# Designing a nanobody against a GntR-type helix-turn-helix protein

The target is an HTH gntR-type domain-containing protein, named for a fold common in bacterial DNA-binding regulators, and the sequence here may be just one domain.

Target sequence: MVPTEGNTVPPRYRYEQIADDLAERIASGEFAPGSKLPSRRELIEHYGVTEPVIDRAMQILRIKGITETLPGVGVFVAE

The site spans helices, strands and their neighboring loops, and mixes charged and hydrophobic side chains. The binder is a nanobody, numbered sequentially along its chain rather than by an antibody scheme.

Starting nanobody: QVQLVESGGGLVQAGGSLRLSCAASGSISSNLTAGWYRQAPGKERELVAAITSGGRTEYADSVKGRFTISRDNAKNTVYLQMNSLKPEDTAVYYCNFGDYYGDYVYPGGPDYWGKGTPVTVSS

Predicted structure:
């Protein structure tokens, strides 16, 4: 759980929880820098959520610069 | 406002080379994936090559070994070195900077396209 700024710690949306979990798995070395992350379909299955939830989680990682995407190939851990 | 300015297209003999350039004017995020797409008359637009901000590349099978994509993040510019050109490479080439997931840009994310630069390869 990542604390929010301010006075409260509300429940986070599922896509935020997934983004944080993926970031932790990357930071722990489960996915090495430069390596390809599991596919969208694999992530949907793993987290038990819908495609839009995974897409939103992955957008967070990309905006933070944690991952980068090659069209038609996949999502990679940034170096 | 962001504008993409393509250059380097033209007419070339088969076996020849061209170098395409595409510079973004204005402020863009340096972490966008850049790419070159092409569309021949009567055909669907296809990805030719893509490059991430970190330098990872992908190429269409038809151009592997002949084309090289590169970028200069400081100048927000993407390049396509096209060697050993064939008549089949004749198309309008478009540059793109986008916030991708899979084959598509994230909903509401940046997706910038150039106007296209024609390339004609004569036999």
């Amino acid at each position: 759980m990542v604390p929010t700024e301010g006075n409260t710690v509300p429940p986070r949306y599922r896509y935020e929880q997934i983004a944080d979990d993926l970031a932790e798995r990357i930071a722990s070395g489960e996915f090495a820098p430069g390596s390809k992350l599991p596919s969208r379909r694999e992530l949907i299955e793993h987290y038990g959520v819908t495609e839009p939830v995974i897409d939103r989680a992955m957008q967070i990682l990309r905006i933070k610069g944690i991952t980068e995407t090659l069209p038609g190939v996949g999502v990679f851990v940034a170096e | 406002q962001v504008q993409l300015v393509e250059s380097g297209g033209g007419l070339v003999q088969a076996g020849g080379s061209l170098r395409l350039s595409c510079a973004a004017s204005g402020s863009i995020s340096s972490n966008l994936t850049a790419g070159w797409y092409r569309q021949a008359p009567g055909k669907e637009r296809e990805l030719v090559a893509a490059i991430t901000s970190g330098g990872r590349t992908e190429y269409a099978d038809s151009v592997k070994g002949r084309f090289t994509i590169s970028r200069d993040n400081a100048k927000n510019t993407v390049y396509l070195q096209m060697n050993s050109l064939k008549p089949e490479d004749t198309a309008v080439y478009y540059c793109n900077f986008g916030d991708y997931y899979g084959d598509y840009v994230y909903p509401g994310g940046p997706d910038y396209w150039g106007k296209g630069t024609p390339v004609t390869v004569s036999s």

All structures and binding outcomes here are computed, not measured. Each mutant is built on and compared with the current lead, the best design so far. At first that is the starting nanobody, which the model cannot place reliably on the target. Mutations always refer to the nanobody.

## The three CDR loops

T52D/R56S/Y100K/P107A is predicted to impair binding and is dropped. It makes CDR2 more acidic and removes an aromatic ring and a proline from CDR3. Neither design has a dependable pose, so contacts cannot explain the loss.

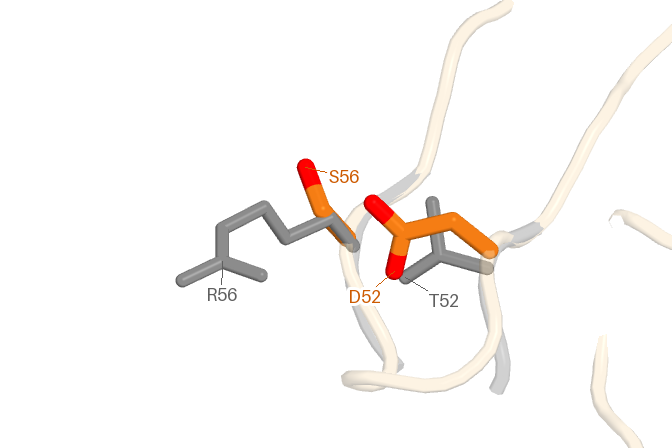
R56S and T52D, with the old binder overlaid on the new pose, old side chains gray and new ones orange; target residues, blue in close-ups, are too distant to appear. Dashes in these pictures mark polar contacts in a single prediction; the discussion ignores those that don't recur across predictions.

T52S/E58N leaves predicted binding about the same. Trimming a methyl group and neutralizing an acid in CDR2 does not settle the pose, and the current lead stays.

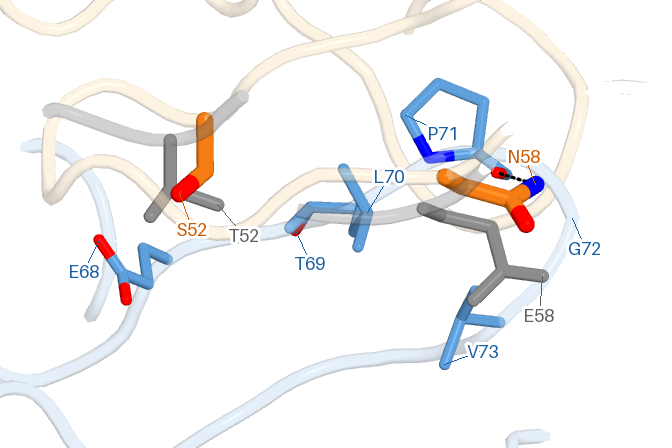
T52S and E58N with target residues E68 through V73.

N31G/S53G/D99E/D103G is computed to be unfavorable. The new glycines, one in each CDR, may loosen the loops, but the placement is too uncertain to test that idea.

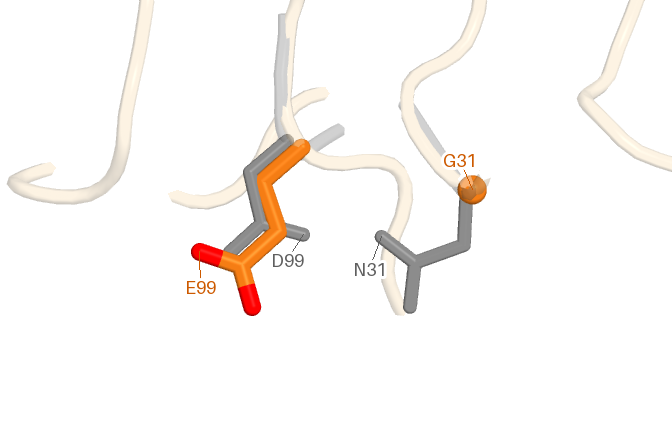
D99E and N31G, with the old binder overlaid on the new pose and no target residue in range.

For T33S/I51W, the prediction is impaired binding. A CDR1 side chain shrinks while one at the base of CDR2 grows much larger, and no trustworthy contacts show which matters.

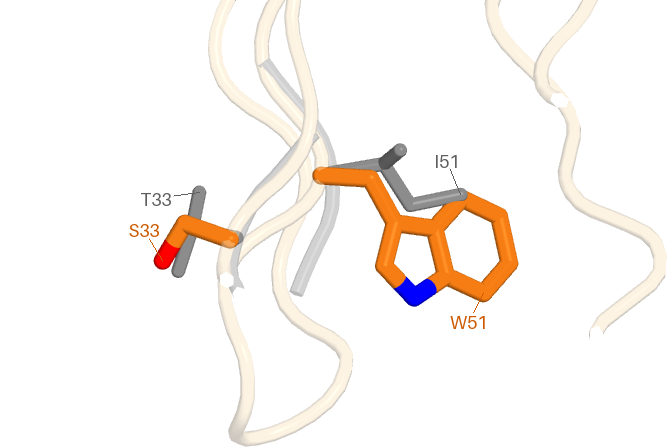
T33S and I51W, with the old binder overlaid on the new pose and no target residue close enough to draw.

L32A/T33V/Y100F/Y106L is also computed to be unfavorable. It strips hydroxyl groups from CDR1 and CDR3 and shrinks side chains in both, while the pose remains unresolved.

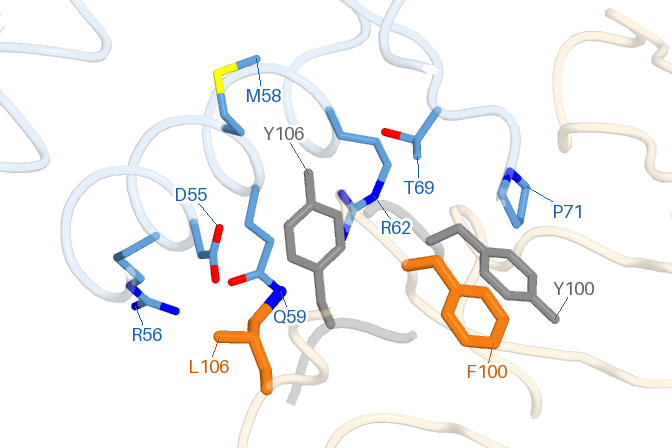
Y100F and Y106L with target residues including D55, Q59, R62, T69 and P71.

N31Q makes no appreciable difference to predicted binding and is not kept. The CDR1 amide gains reach but finds no reliable partner.

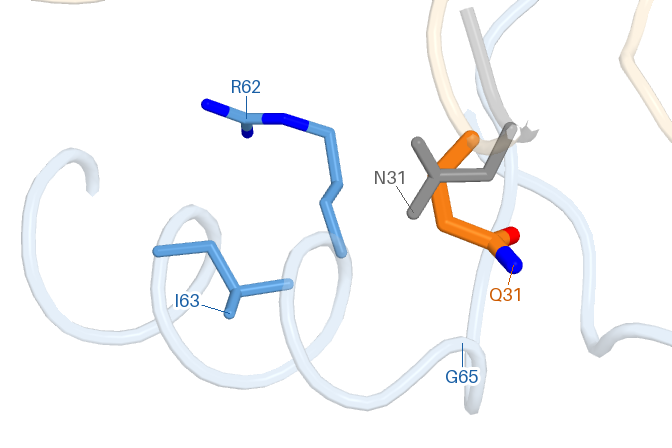
N31Q with target R62, I63 and G65.

R56V/D103S is predicted to impair binding. It takes a positive charge from CDR2 and a negative one from CDR3, but without a settled pose neither can be blamed.

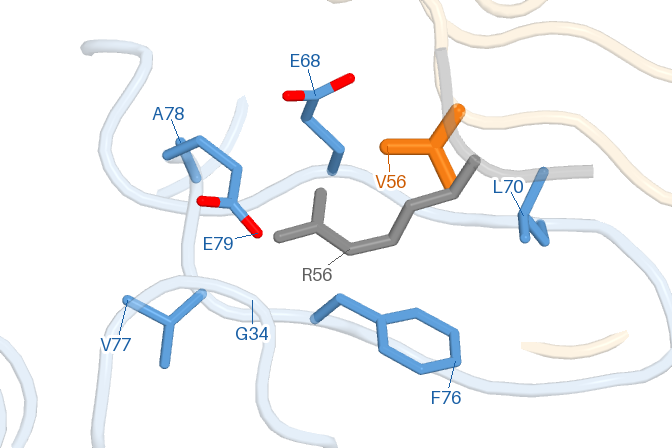
R56V with target residues including G34, E68, L70, F76 and E79.

With T57M, computed binding is essentially unchanged. This mutant can be placed on the target, yet its CDR2 methionine only grazes target L70, and it does not replace the current lead.

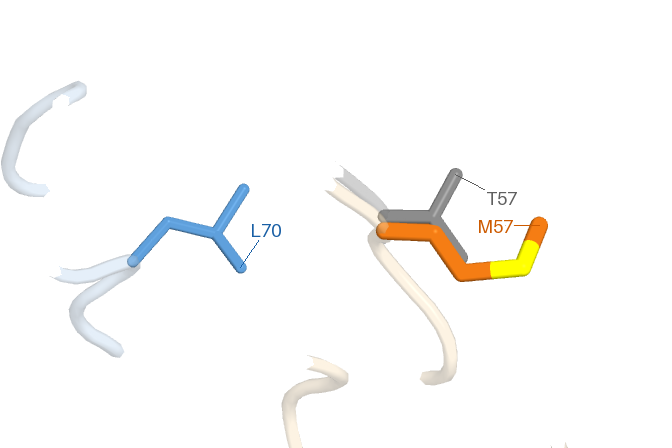
T57M with target L70.

T33D/D99E is computed to be unfavorable. It adds an acid to CDR1 and lengthens one in CDR3, and the uncertain pose offers no explanation.

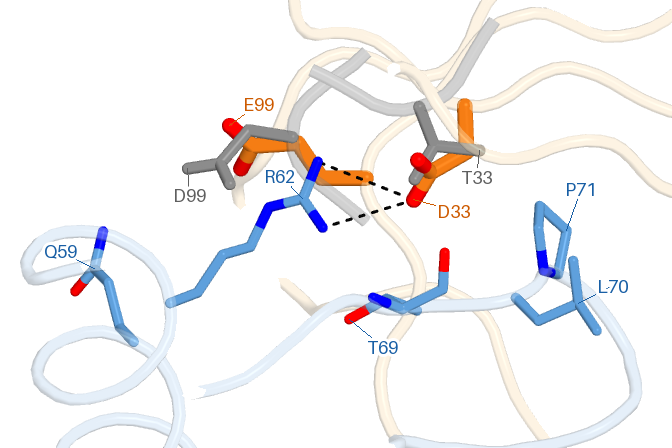
D99E and T33D with target Q59, R62, T69, L70 and P71.

D99L on its own is predicted to impair binding. Contacts are again unreliable, but the isolated mutation suggests that this CDR3 position prefers a small acid to a hydrophobic side chain.

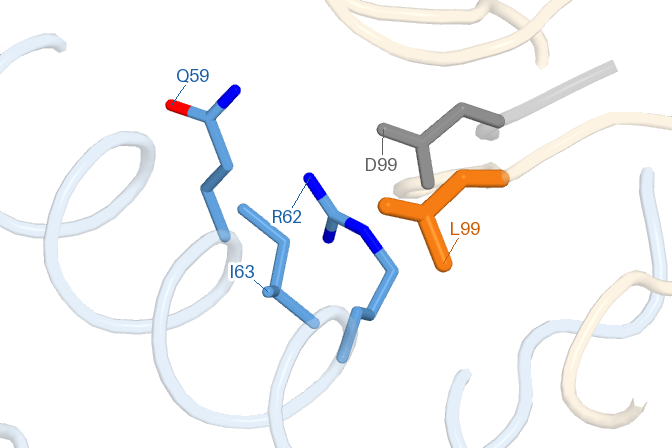
D99L with target Q59, R62 and I63.

## CDR2 and the target's strands

E58K is predicted to improve binding and becomes the current lead. The glutamate version had no dependable pose, whereas the lysine lies against target L70 and V73. Its long aliphatic stem plausibly suits these hydrophobic strand residues. Asparagine, tried alongside T52S, brought no gain, which hints that removing the acid is not enough and that reach or positive charge matters.

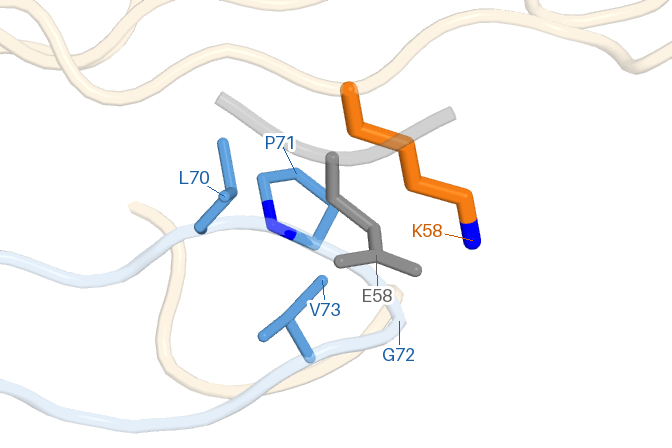
E58K with target L70, P71, G72 and V73.

G54T, made on that new lead, is computed to be unfavorable. The glycine hydrogen-bonds to target E68 through its backbone, and the threonine both hydrogen-bonds to that glutamate and presses against it. The contacts alone do not explain the loss. The CDR2 turn may need a backbone shape that glycine adopts more easily.

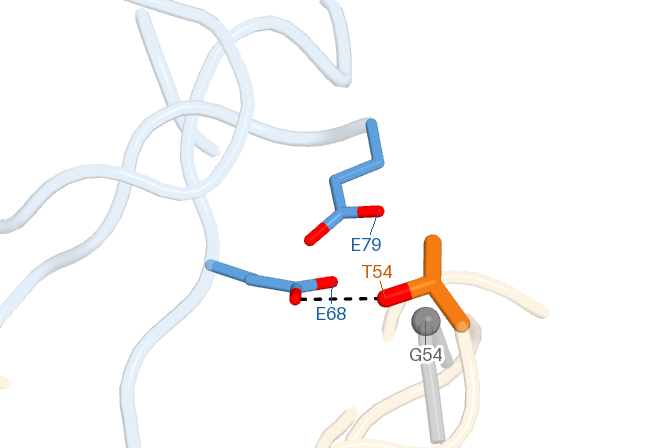
G54T with target E68 and E79.

I51L/G54A/D103E/Y106V is predicted to impair binding severely. In the current lead, nanobody I51 brushes target L70, G54 bonds to target E68, D103 bonds to the backbone of target G72, and Y106 rests on target D55 and Q59. The mutant can no longer be placed with confidence. Losing the glycine or the broad tyrosine ring could contribute, but the effects cannot be separated.

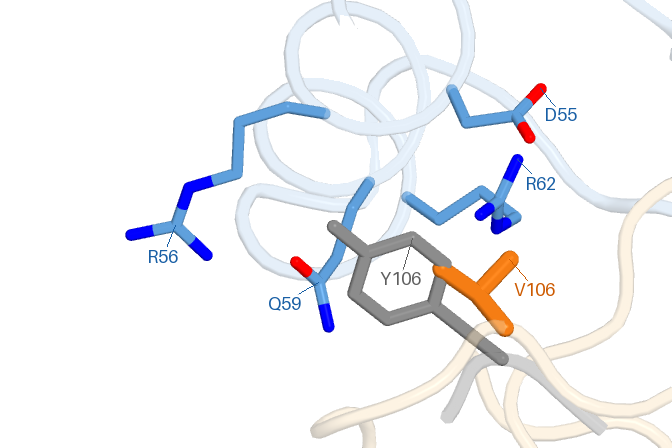
Y106V with target D55, R56, Q59 and R62.

A large computed penalty also follows T33Q/S53A/R56L/K58H. In the current lead, nanobody T33 hydrogen-bonds to the backbone of target T69, and S53 to target E68. Nanobody R56 forms a salt bridge with target E68, bonds to the backbone of target G34, and lies across target G34, L70 and F76. The mutant alters all of these, along with the lysine on target L70 and V73, and loses its defined pose. Leucine cannot supply arginine's polar bonds, though it may be only part of the problem.

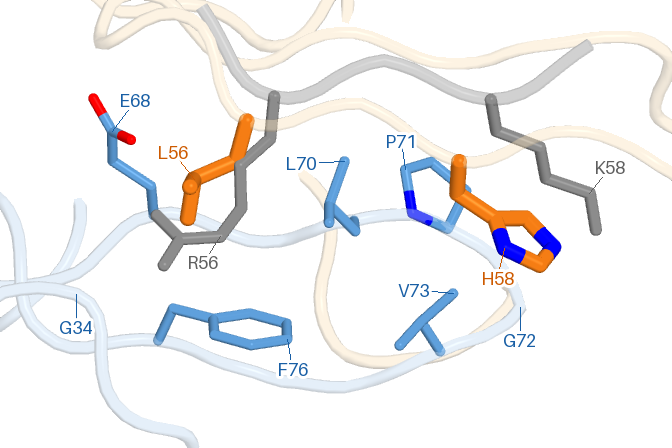
R56L and K58H with target residues including G34, E68, L70, V73 and F76.

## CDR3, CDR1 and the helical side

Y100K is computed to be unfavorable, so the tyrosine stays. Both residues lie against target T69 and P71 and bond to T69 through their own backbone, but the tyrosine's backbone hydrogen bond to target R62 is lost. The ring probably fits against the proline better and helps hold CDR3 in position.

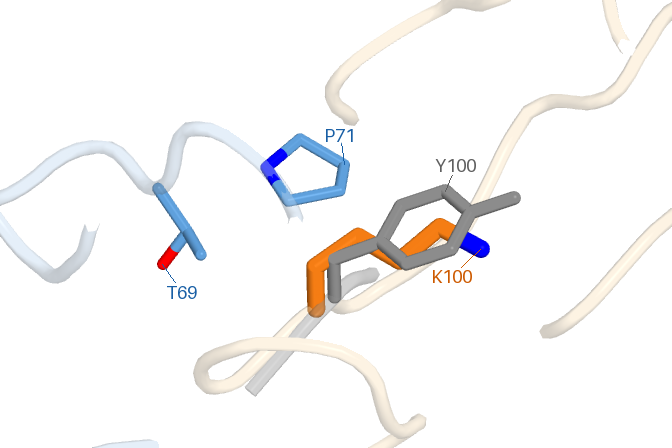
Y100K with target T69 and P71.

Y101R/D103E is predicted to improve binding greatly and takes over as the current lead. Where the tyrosine simply leaned on target D55, the arginine forms a salt bridge with it, despite coming close to the like charge of target R40. Nanobody residue 103 gives up its hydrogen bond to the backbone of target G72 and now only skims target P71 and G72. The salt bridge is the likelier source of the gain, but neither mutation is tested alone.

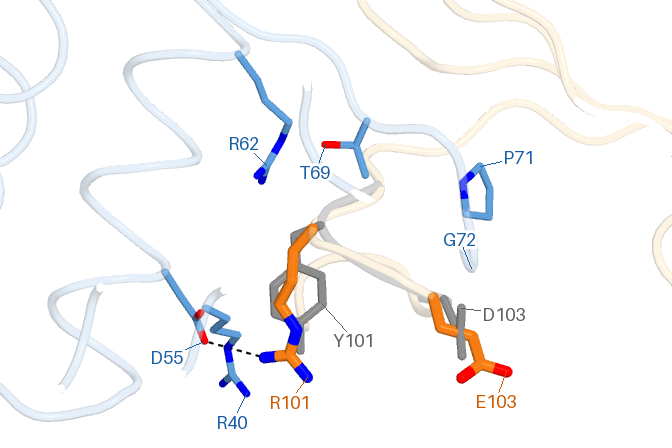
Y101R and D103E with target residues including R40, D55, P71 and G72.

N31G/I51N/V105T/P110A is computed to be favorable and is carried forward. Nanobody residue 31 trades a hydrogen bond to the backbone of target R62 for a faint contact with that residue. The other mutated positions have no persistent target contact before or after. Meanwhile, the unchanged nanobody D99 gains a hydrogen bond to target Q59. The loops may be settling differently, but no single mutation can be credited.

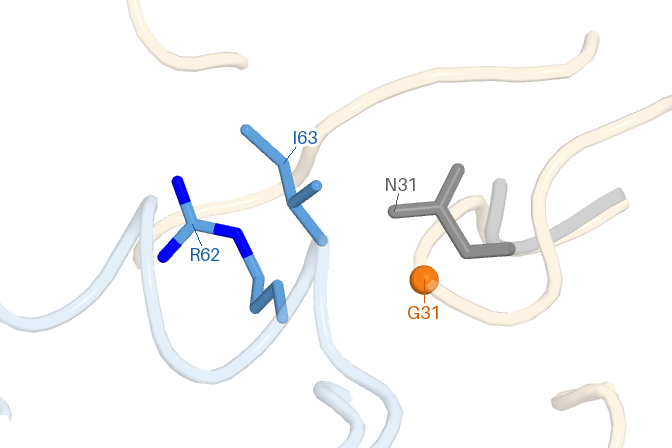
N31G with target R62 and I63.

## The assembled interface

The best design overall carries N31G/I51N/E58K/Y101R/D103E/V105T/P110A. Its predicted binding is far better than that of the starting nanobody, and its interface is modelled with confidence.

Final nanobody: QVQLVESGGGLVQAGGSLRLSCAASGSISSGLTAGWYRQAPGKERELVAANTSGGRTKYADSVKGRFTISRDNAKNTVYLQMNSLKPEDTAVYYCNFGDYRGEYTYPGGADYWGKGTPVTVSS

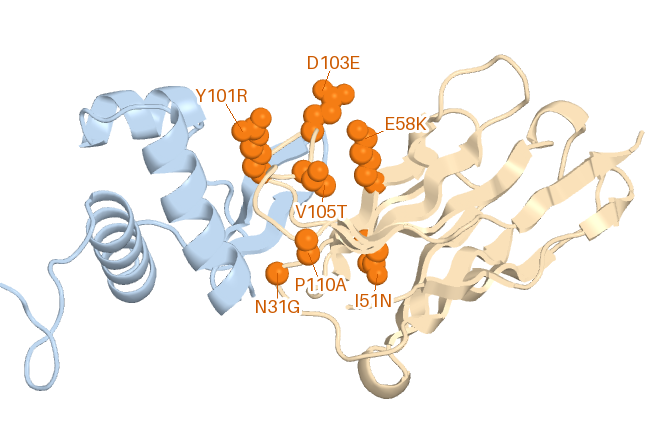
The whole final complex, with the target pale blue, the binder pale orange and side chains that differ from the start as orange spheres.

## What this target wants

Along the target's strands, the predictions favor long, basic CDR2 side chains that combine hydrophobic contact with polar bonds. Nanobody K58, the only gain traced to a single mutation, covers target L70 and V73 and bonds to the backbone of target P71. Nanobody R56 spans target L70 and F76 and forms salt bridges with target E68 and E79. Small residues complete this patch: nanobody T52 and G54 bond to target E68, T33 bonds to the backbone of target T69, and both T33 and A50 sit against target P71.

On the helical side, the predictions favor complementary charges in CDR3, with nanobody R101 pairing with target D55, and nanobody D99 pairing with target R62 while bonding to target Q59. Aromatic rings supply the packing, nanobody Y100 against target T69 and P71, and nanobody Y106 against target D55 and Q59.

The clearest things to avoid in the nanobody are glutamate at 58, threonine at 54, leucine at 99 and lysine at 100, each computed to be unfavorable in a single-residue comparison. Every mutant that replaces nanobody T33, R56 or Y106 is also predicted to impair binding. Those mutations always come with others, so the case for keeping these residues rests partly on their modelled contacts.